# Binding beside a loop methionine on a bacterial lysophospholipase

A methionine in a loop marks this site on the target, a bacterial lysophospholipase. Next to it, a helix presents two leucines, a histidine and a positively charged lysine to a 63-residue minibinder.

Target sequence: MMHGDEFRYRSKDDLNLYARVWRPEGDVRGVVALVHGLGEYGGRYVDIGHSFVDRGYAFVAGDLRGHGMSEGRRAFAARLDDFMDDLDQYCDEVRTRFPGKPLFLYGFSMGSTLGVAYLVRRHPRLAGVILCSGGFVMPPASAAAMSKVKALRHLVPTMAVSNGMGAMRDKVCHDVTVLDAYDADPLVYKKITVGLAAVIGEANAEALVRAGEIQVPLLVMHGEDDVIALPEGSQRLAAGASGDVTLKLWPGLYHFIHHEPDGAKERVLAFAADWLDAHVTG

Starting binder: MTEEETRRIFKELLEELDKVKDGEFSKEQLKEILKGAKRFPERHGNNELYEKAKKRIKKLLKK

The predicted pose of the binder on its target:
């Protein structure tokens, strides 16, 4: 059922967090739980969820704190551990609803960063993790902005600033209709707080240093033409993680690899689903 | 926060404010930064760095 199920759960600091659930017909082979990117939310993942549901996976799309239908100041977190605690609760809720099923995370952009932070800080029981378009290495202009973020986080952590995506709109996705829908969506937040920017910057740097601690199977995917988050970051992450790691770079694709036109999103999602099939065992 | 940490934060703030281009921050954002910067000297002592930051922020607000 692609639109009927939803649930809410409480964060450790008492935020009401929201999630959508899609179930396949018949037996559930495993569960894919989304960790979405900055400014977006689970509702933008319906087609992506269909791709996994068609393969027998349940898809759970939680809205991160400060995003979509979840509570919290928009695009804000005081500490990285707030997200780590949220992910603990999120995975517990998923396991309660799908007992005994292999659980995978699907992270995109900021969600890939949070996914790696979760793996190295909490060592959760997961069958594997898919990391798409992670911001582990950012463009020079974004790196320069981080010094301002580091200074300002101590003074104005909740102050909203531009996230820079508007200026680079034409390089986010080749499908203009995806960009238009993103721009028109009232649940999409187009700014970031100084606090969240600082938290994500710390997590990106940590991910590259601690990649060798990852003990679960990884699929790392990145568009080769991504100028929002450099593909070098995914290459370095994958090289640092020495276990069961698959790196897949997609020639010609921008940041939103799972939304790219002309058959590209279908190939990206089929590759991910084939990887899930190879790792679900049971 | 220690006095040394507070001085380092203000020094970093001044360095970054010197790099701010016209229009990079809105008037509302500049007012938020000024309000945040005010609170630190009240907790941590001498405000020479705050006065320098205040001057710079007020210049930016006039643009």

That methionine is M159. Every residue numbered 147 or above belongs to the target, and all others named here belong to the binder. At the start, binder helix 1 and the following loop lie against the target helix, while helix 2 reaches from M159 to H154.

Structures and outcomes are computed, not measured, with each effect reflecting how a modelled interface scores. Each design is built on and compared with the best so far, called the reference.

## 1. What does K11R + E15V do?

The design ranks higher and becomes the reference. Neither helix 1 position holds a lasting contact with the target, before or after. Nearby E16 now rests against A151, but the effect seems indirect and cannot be assigned to either swap.

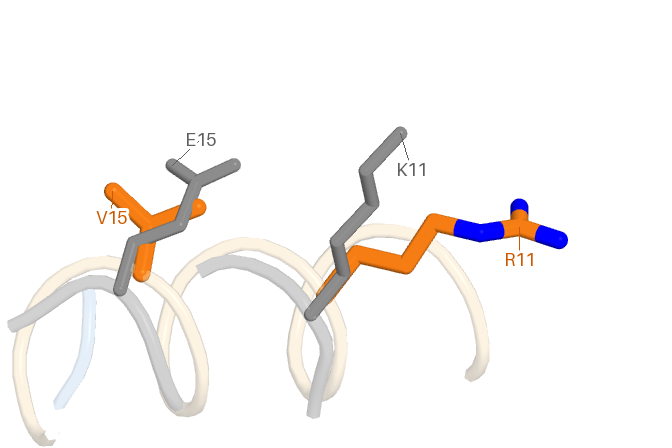
K11R + E15V, with old side chains gray and new ones orange; target residues, blue in close-ups, are too distant to appear. Each close-up shows one of several predicted models, with close polar atoms joined by dashes; the description keeps to bonds found in a majority of the models.

## 2. How does E12D + P41F + K58I fare?

Computed binding goes up, and all three swaps are carried forward. Position 12 in helix 1 only grazes A151 with either acid, while positions 41 in helix 2 and 58 in helix 3 stay off the interface. The contacts do not explain the gain.

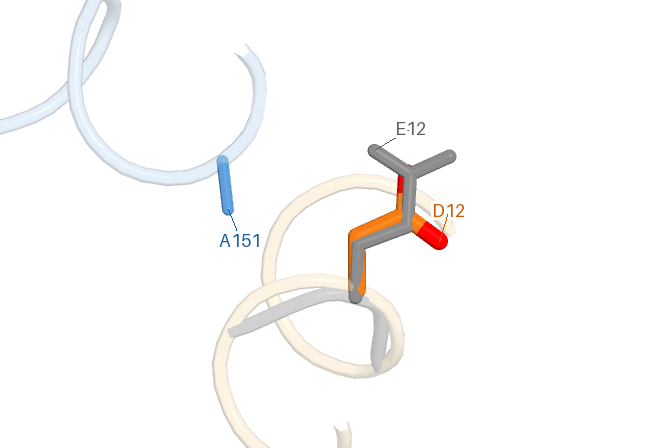
E12D beside target A151.

## 3. What comes of D12Q + G36A + R39E?

This set is expected to reduce affinity and is dropped. Q12 settles against A151, and A36 in helix 2 against L155. However, replacing R39 removes its hydrogen bond to the L155 backbone, which glutamate's side chain cannot donate, and E16 loses a salt bridge with K148. The polar losses may outweigh the added packing.

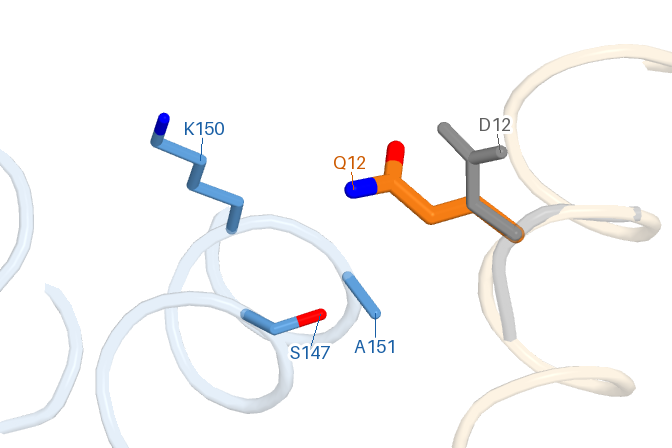
D12Q with target S147, K150 and A151.

## 4. Does Q29E change the ranking?

It stays about the same, so the reference keeps Q29. In helix 2, this glutamine lies against M159 and hydrogen-bonds to the A160 backbone. The similarly sized glutamate keeps the packing without the bond, suggesting that fit matters more here than the bond does.

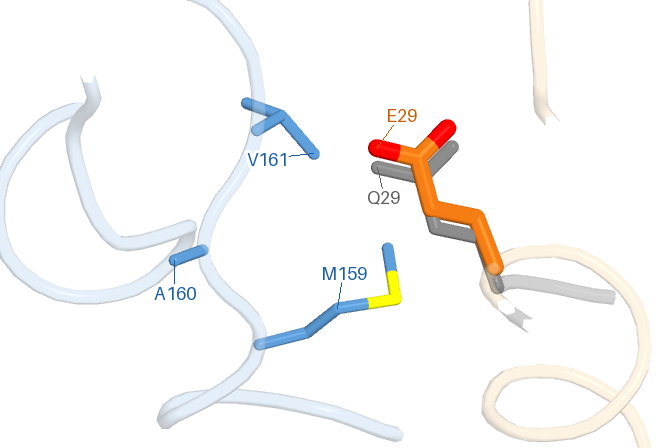
Q29E with target M159, A160 and V161.

## 5. Where does I9Q + V20A + N46Q rank?

It is roughly level with the reference and is not adopted. In helix 1, Q9 keeps isoleucine's contact with H154, reaches L155 and hydrogen-bonds to the backbones of K150 and A151. Of the loop positions, 20 loses a faint touch on K148, and 46 remains away from the target.

Elsewhere, M1 and D12 gain packing, but the E16 salt bridge goes, as does the packing of E24 against K148 and F25 against L152. Gains and losses may cancel.

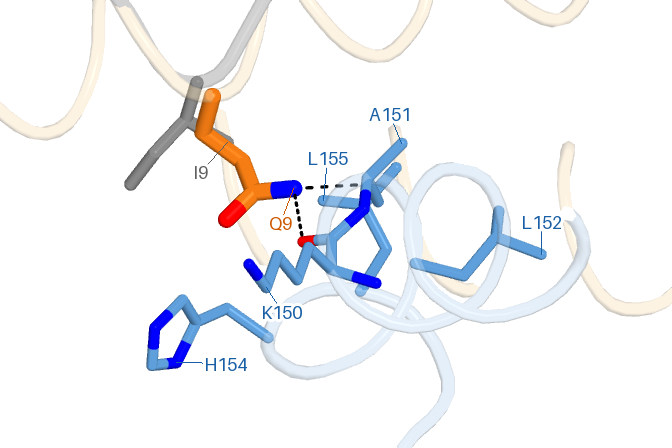
I9Q with target K150, A151, L152, H154 and L155.

## 6. What happens with I9A + E32W?

Computed binding goes down sharply, and the reference stands. Alanine hardly reaches H154, where isoleucine sits snugly. In helix 2, W32 keeps the M159 contact and adds T158, while M1 and D12 also gain packing. Lost bulk at 9, an awkward ring at 32, or both could be responsible.

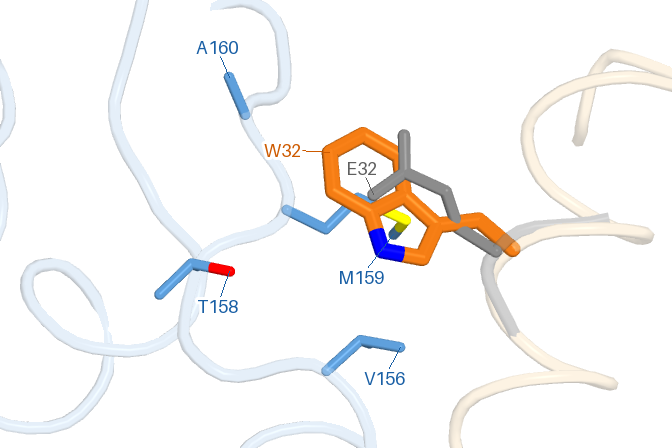
E32W with target V156, T158, M159 and A160.

## 7. Does E24N make a difference?

Predicted affinity is essentially unchanged, and E24 stays. This loop glutamate lies along K148 and forms a salt bridge with it, whereas N24 makes a backbone hydrogen bond to the lysine. E16 also loses its salt bridge and some packing, while M1 meets H154 and D12 meets A151. The charge pairs appear replaceable when other contacts form.

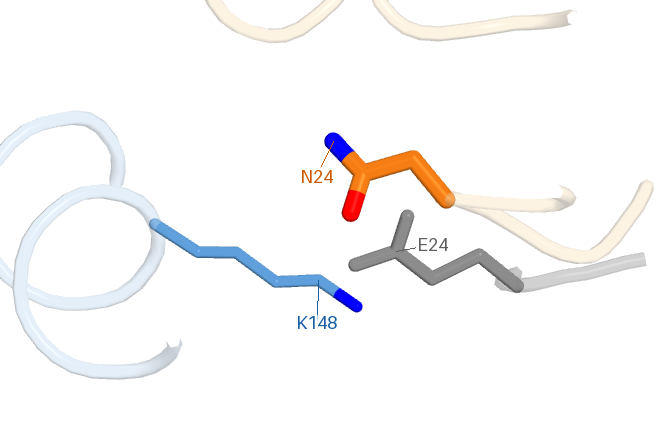
E24N beside target K148.

## 8. How does E32G + I33A compare?

It is far inferior by the score and is discarded. In the reference, both helix 2 residues press against M159, and I33 also meets L152. Their small replacements merely brush V156 and, for A33, L155. Losing this nonpolar packing is a likely cause, though glycine may also loosen the helix.

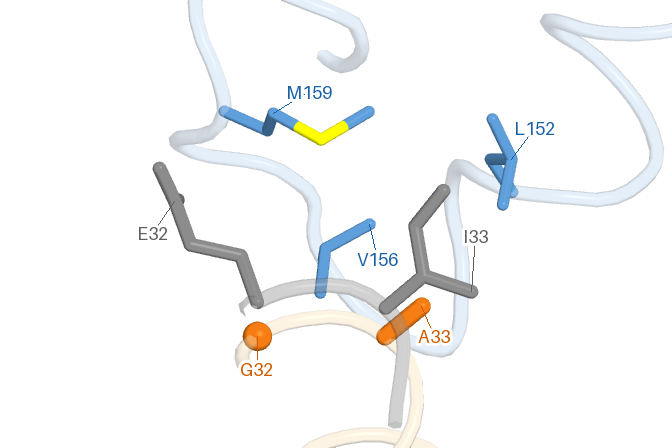
E32G + I33A with target L152, V156 and M159.

## 9. What is the effect of K19E + F40M?

The pair is expected to hurt, so neither swap is kept. Position 19 in helix 1 only skims K148 with either charge. In helix 2, M40 retains phenylalanine's contact with L155 and adds H154, and I9 gains L155. These contacts leave the decline unexplained, although a rigid ring may suit position 40 better than a flexible chain.

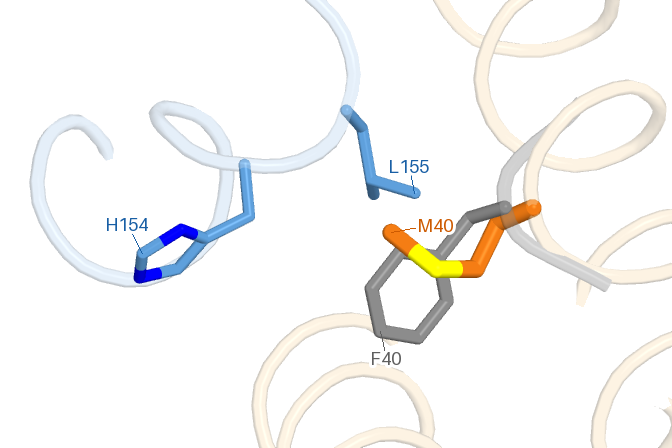
F40M with target H154 and L155.

## 10. What follows from E16S + E24K + F25Y?

The design ranks lower and is set aside. Serine gives up E16's hydrogen bond to S147, its salt bridge with K148 and its close packing. In the loop, K24 loses hold of the target, and Y25 keeps L152 but not K148. Although K19 now leans on K148, that lysine has lost both acidic partners, which plausibly contributes.

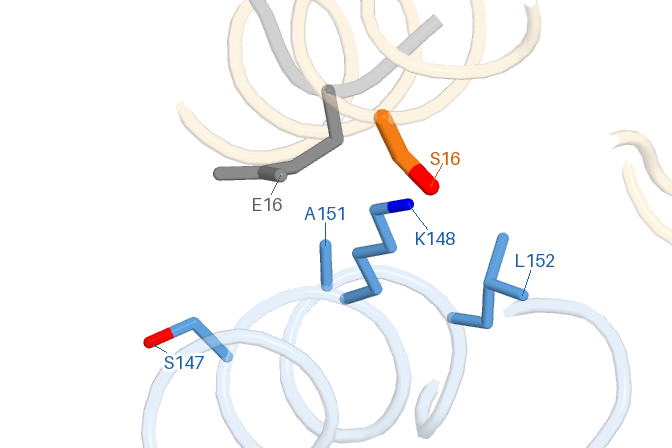
E16S with target S147, K148, A151 and L152.

## 11. How does I9L + Q29F turn out?

It is expected to reduce affinity greatly, leaving the reference in place. L9 meets H154 just as isoleucine does. F29 spreads across L152, M159 and V161 but cannot hydrogen-bond to A160. Meanwhile, I33 loses M159, and E16 and E24 each lose a contact with K148. The ring may crowd its neighbors, though this pair alone cannot separate the swaps.

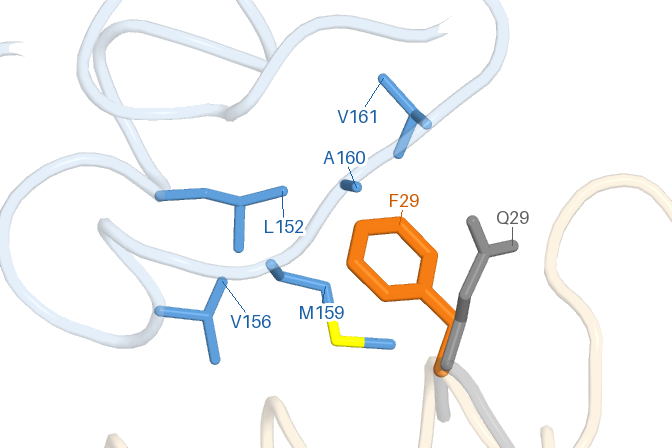
Q29F with target L152, V156, M159, A160 and V161.

## 12. What about E16Q + A37L + F40Y?

This design is inferior by the score and goes no further. Q16 preserves glutamate's packing but loses the S147 hydrogen bond and K148 salt bridge, and F25 slips off K148. In helix 2, L37 sits closer against L155 than alanine does, and Y40 adds H154 while keeping L155. The lost polar contacts may matter, but so may the larger side chains.

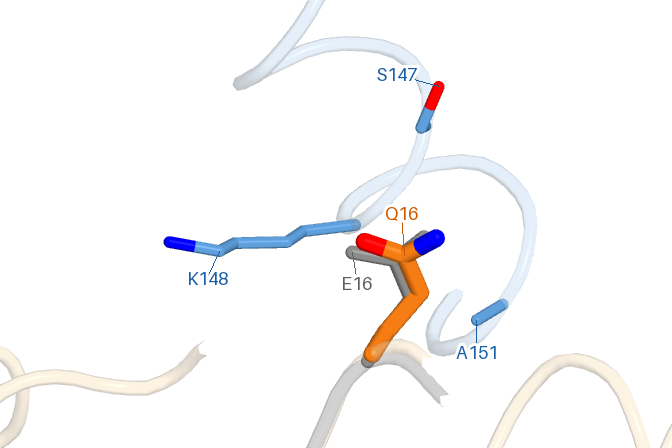
E16Q with target S147, K148 and A151.

## 13. Where does I9L + E24A + Q29Y land?

It ranks far lower and is rejected. The swaps alter the binder's partners for H154, K148 and M159 together. The binder cannot be placed reliably on the target, so there are no new contacts to interpret.

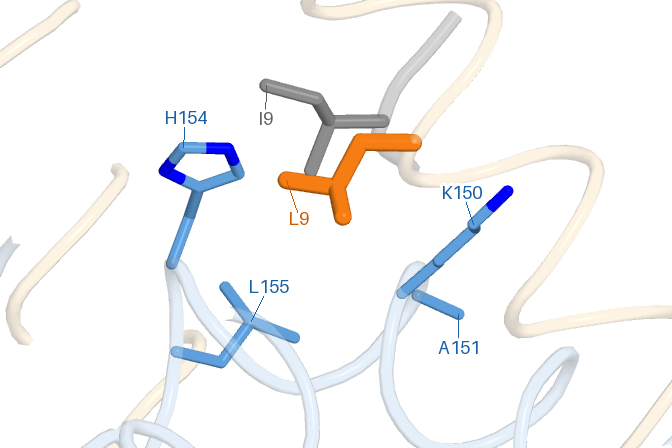
I9L with target K150, A151, H154 and L155.

## 14. What does E32R + A37Q bring?

Computed binding goes down, and the reference is retained. R32 keeps the M159 contact and adds a hydrogen bond to T158, while Q37 turns alanine's light touch on L155 into packing. Those gains do not account for the result. Reversed charge at 32 or a larger residue at 37 might carry a cost.

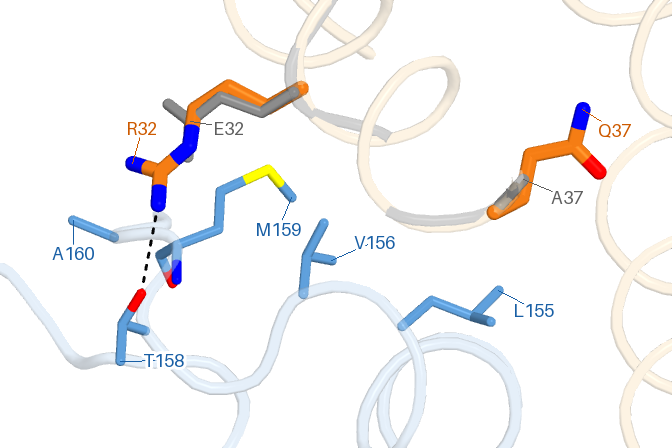
E32R + A37Q with target L155, V156, T158, M159 and A160.

## 15. Does D12K move the score?

There is no real change, so D12 remains. Lysine extends to K150 and A151, where aspartate only brushes the latter. This peripheral position seems to accept either charge.

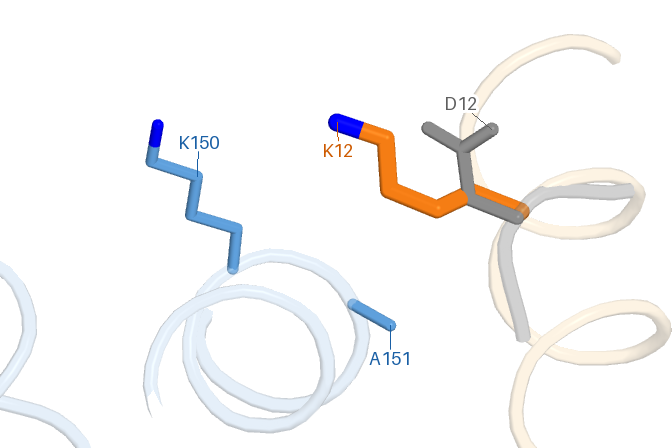
D12K with target K150 and A151.

## 16. What does Q29F do alone?

It is expected to hurt badly and is not kept. The ring keeps M159 and gains L152 but forfeits the A160 hydrogen bond. Around it, F25 loses L152, I33 loses M159, and E24 no longer packs against K148.

Since Q29E loses the same bond without evident cost, the likelier problem is a bulky ring displacing its neighbors. This swap could also account for the drop in design 11.

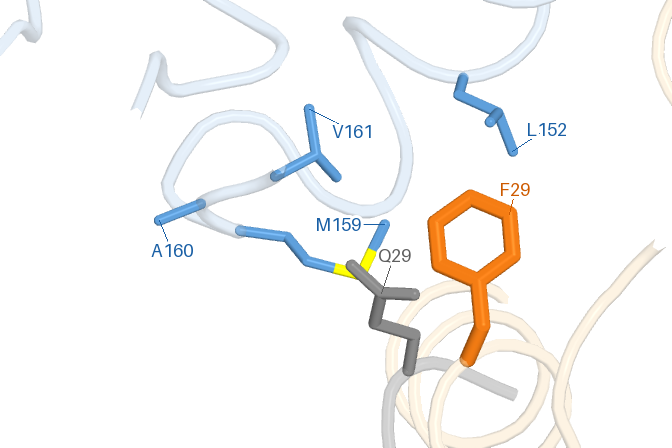
Q29F with target L152, M159, A160 and V161.

## 17. How does N46Q fare by itself?

It is superior by the score and becomes the reference. Neither amide at this loop position holds a contact with the target, so the interface offers no explanation. Design 5 includes the same swap without a net gain, suggesting that its companions there offset the benefit.

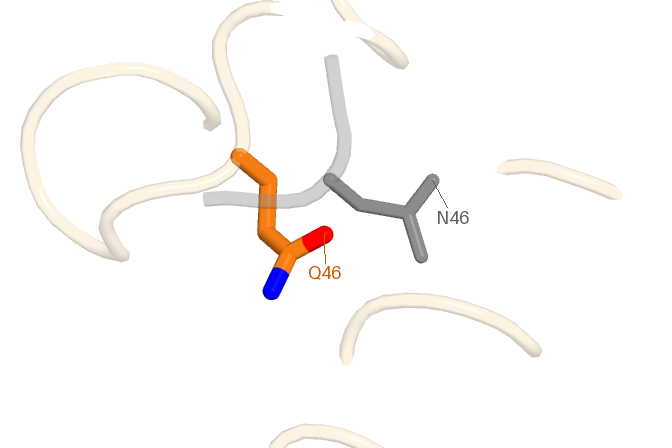
N46Q, with no target residue near enough to draw.

## Which design ranks highest overall?

Design 17 does, carrying K11R + E12D + E15V + P41F + N46Q + K58I. It ranks far above the start, and its interface is predicted with confidence.

Final binder: MTEEETRRIFRDLLVELDKVKDGEFSKEQLKEILKGAKRFFERHGQNELYEKAKKRIIKLLKK

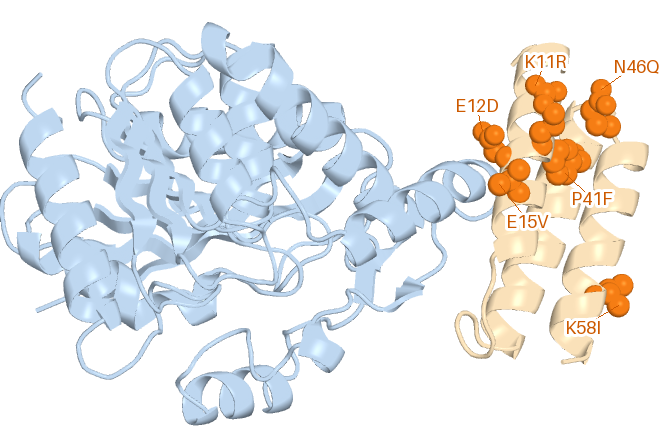
The final complex, with the target pale blue, the binder pale orange and side chains that differ from the start as orange spheres.

## What does this target want from a binder?

The predictions favor keeping a nonpolar face: I9 against H154, L13 against L155, F40 against both, F25 against K148 and L152, and I33 against L152 and M159. They also favor glutamate at 16 for S147 and K148, supported by glutamate or asparagine at 24. Beside M159, they favor glutamine or glutamate at 29 and retaining E32.

The clearest thing to avoid is an aromatic ring at 29. Designs that put alanine at 9 or 33, enlarge 37, or replace E16, E32, R39 or F40 also rank lower, though each carries other swaps too. Extra contacts alone do not assure better predicted binding, and the gains here all come from positions at the edge of the interface or outside it.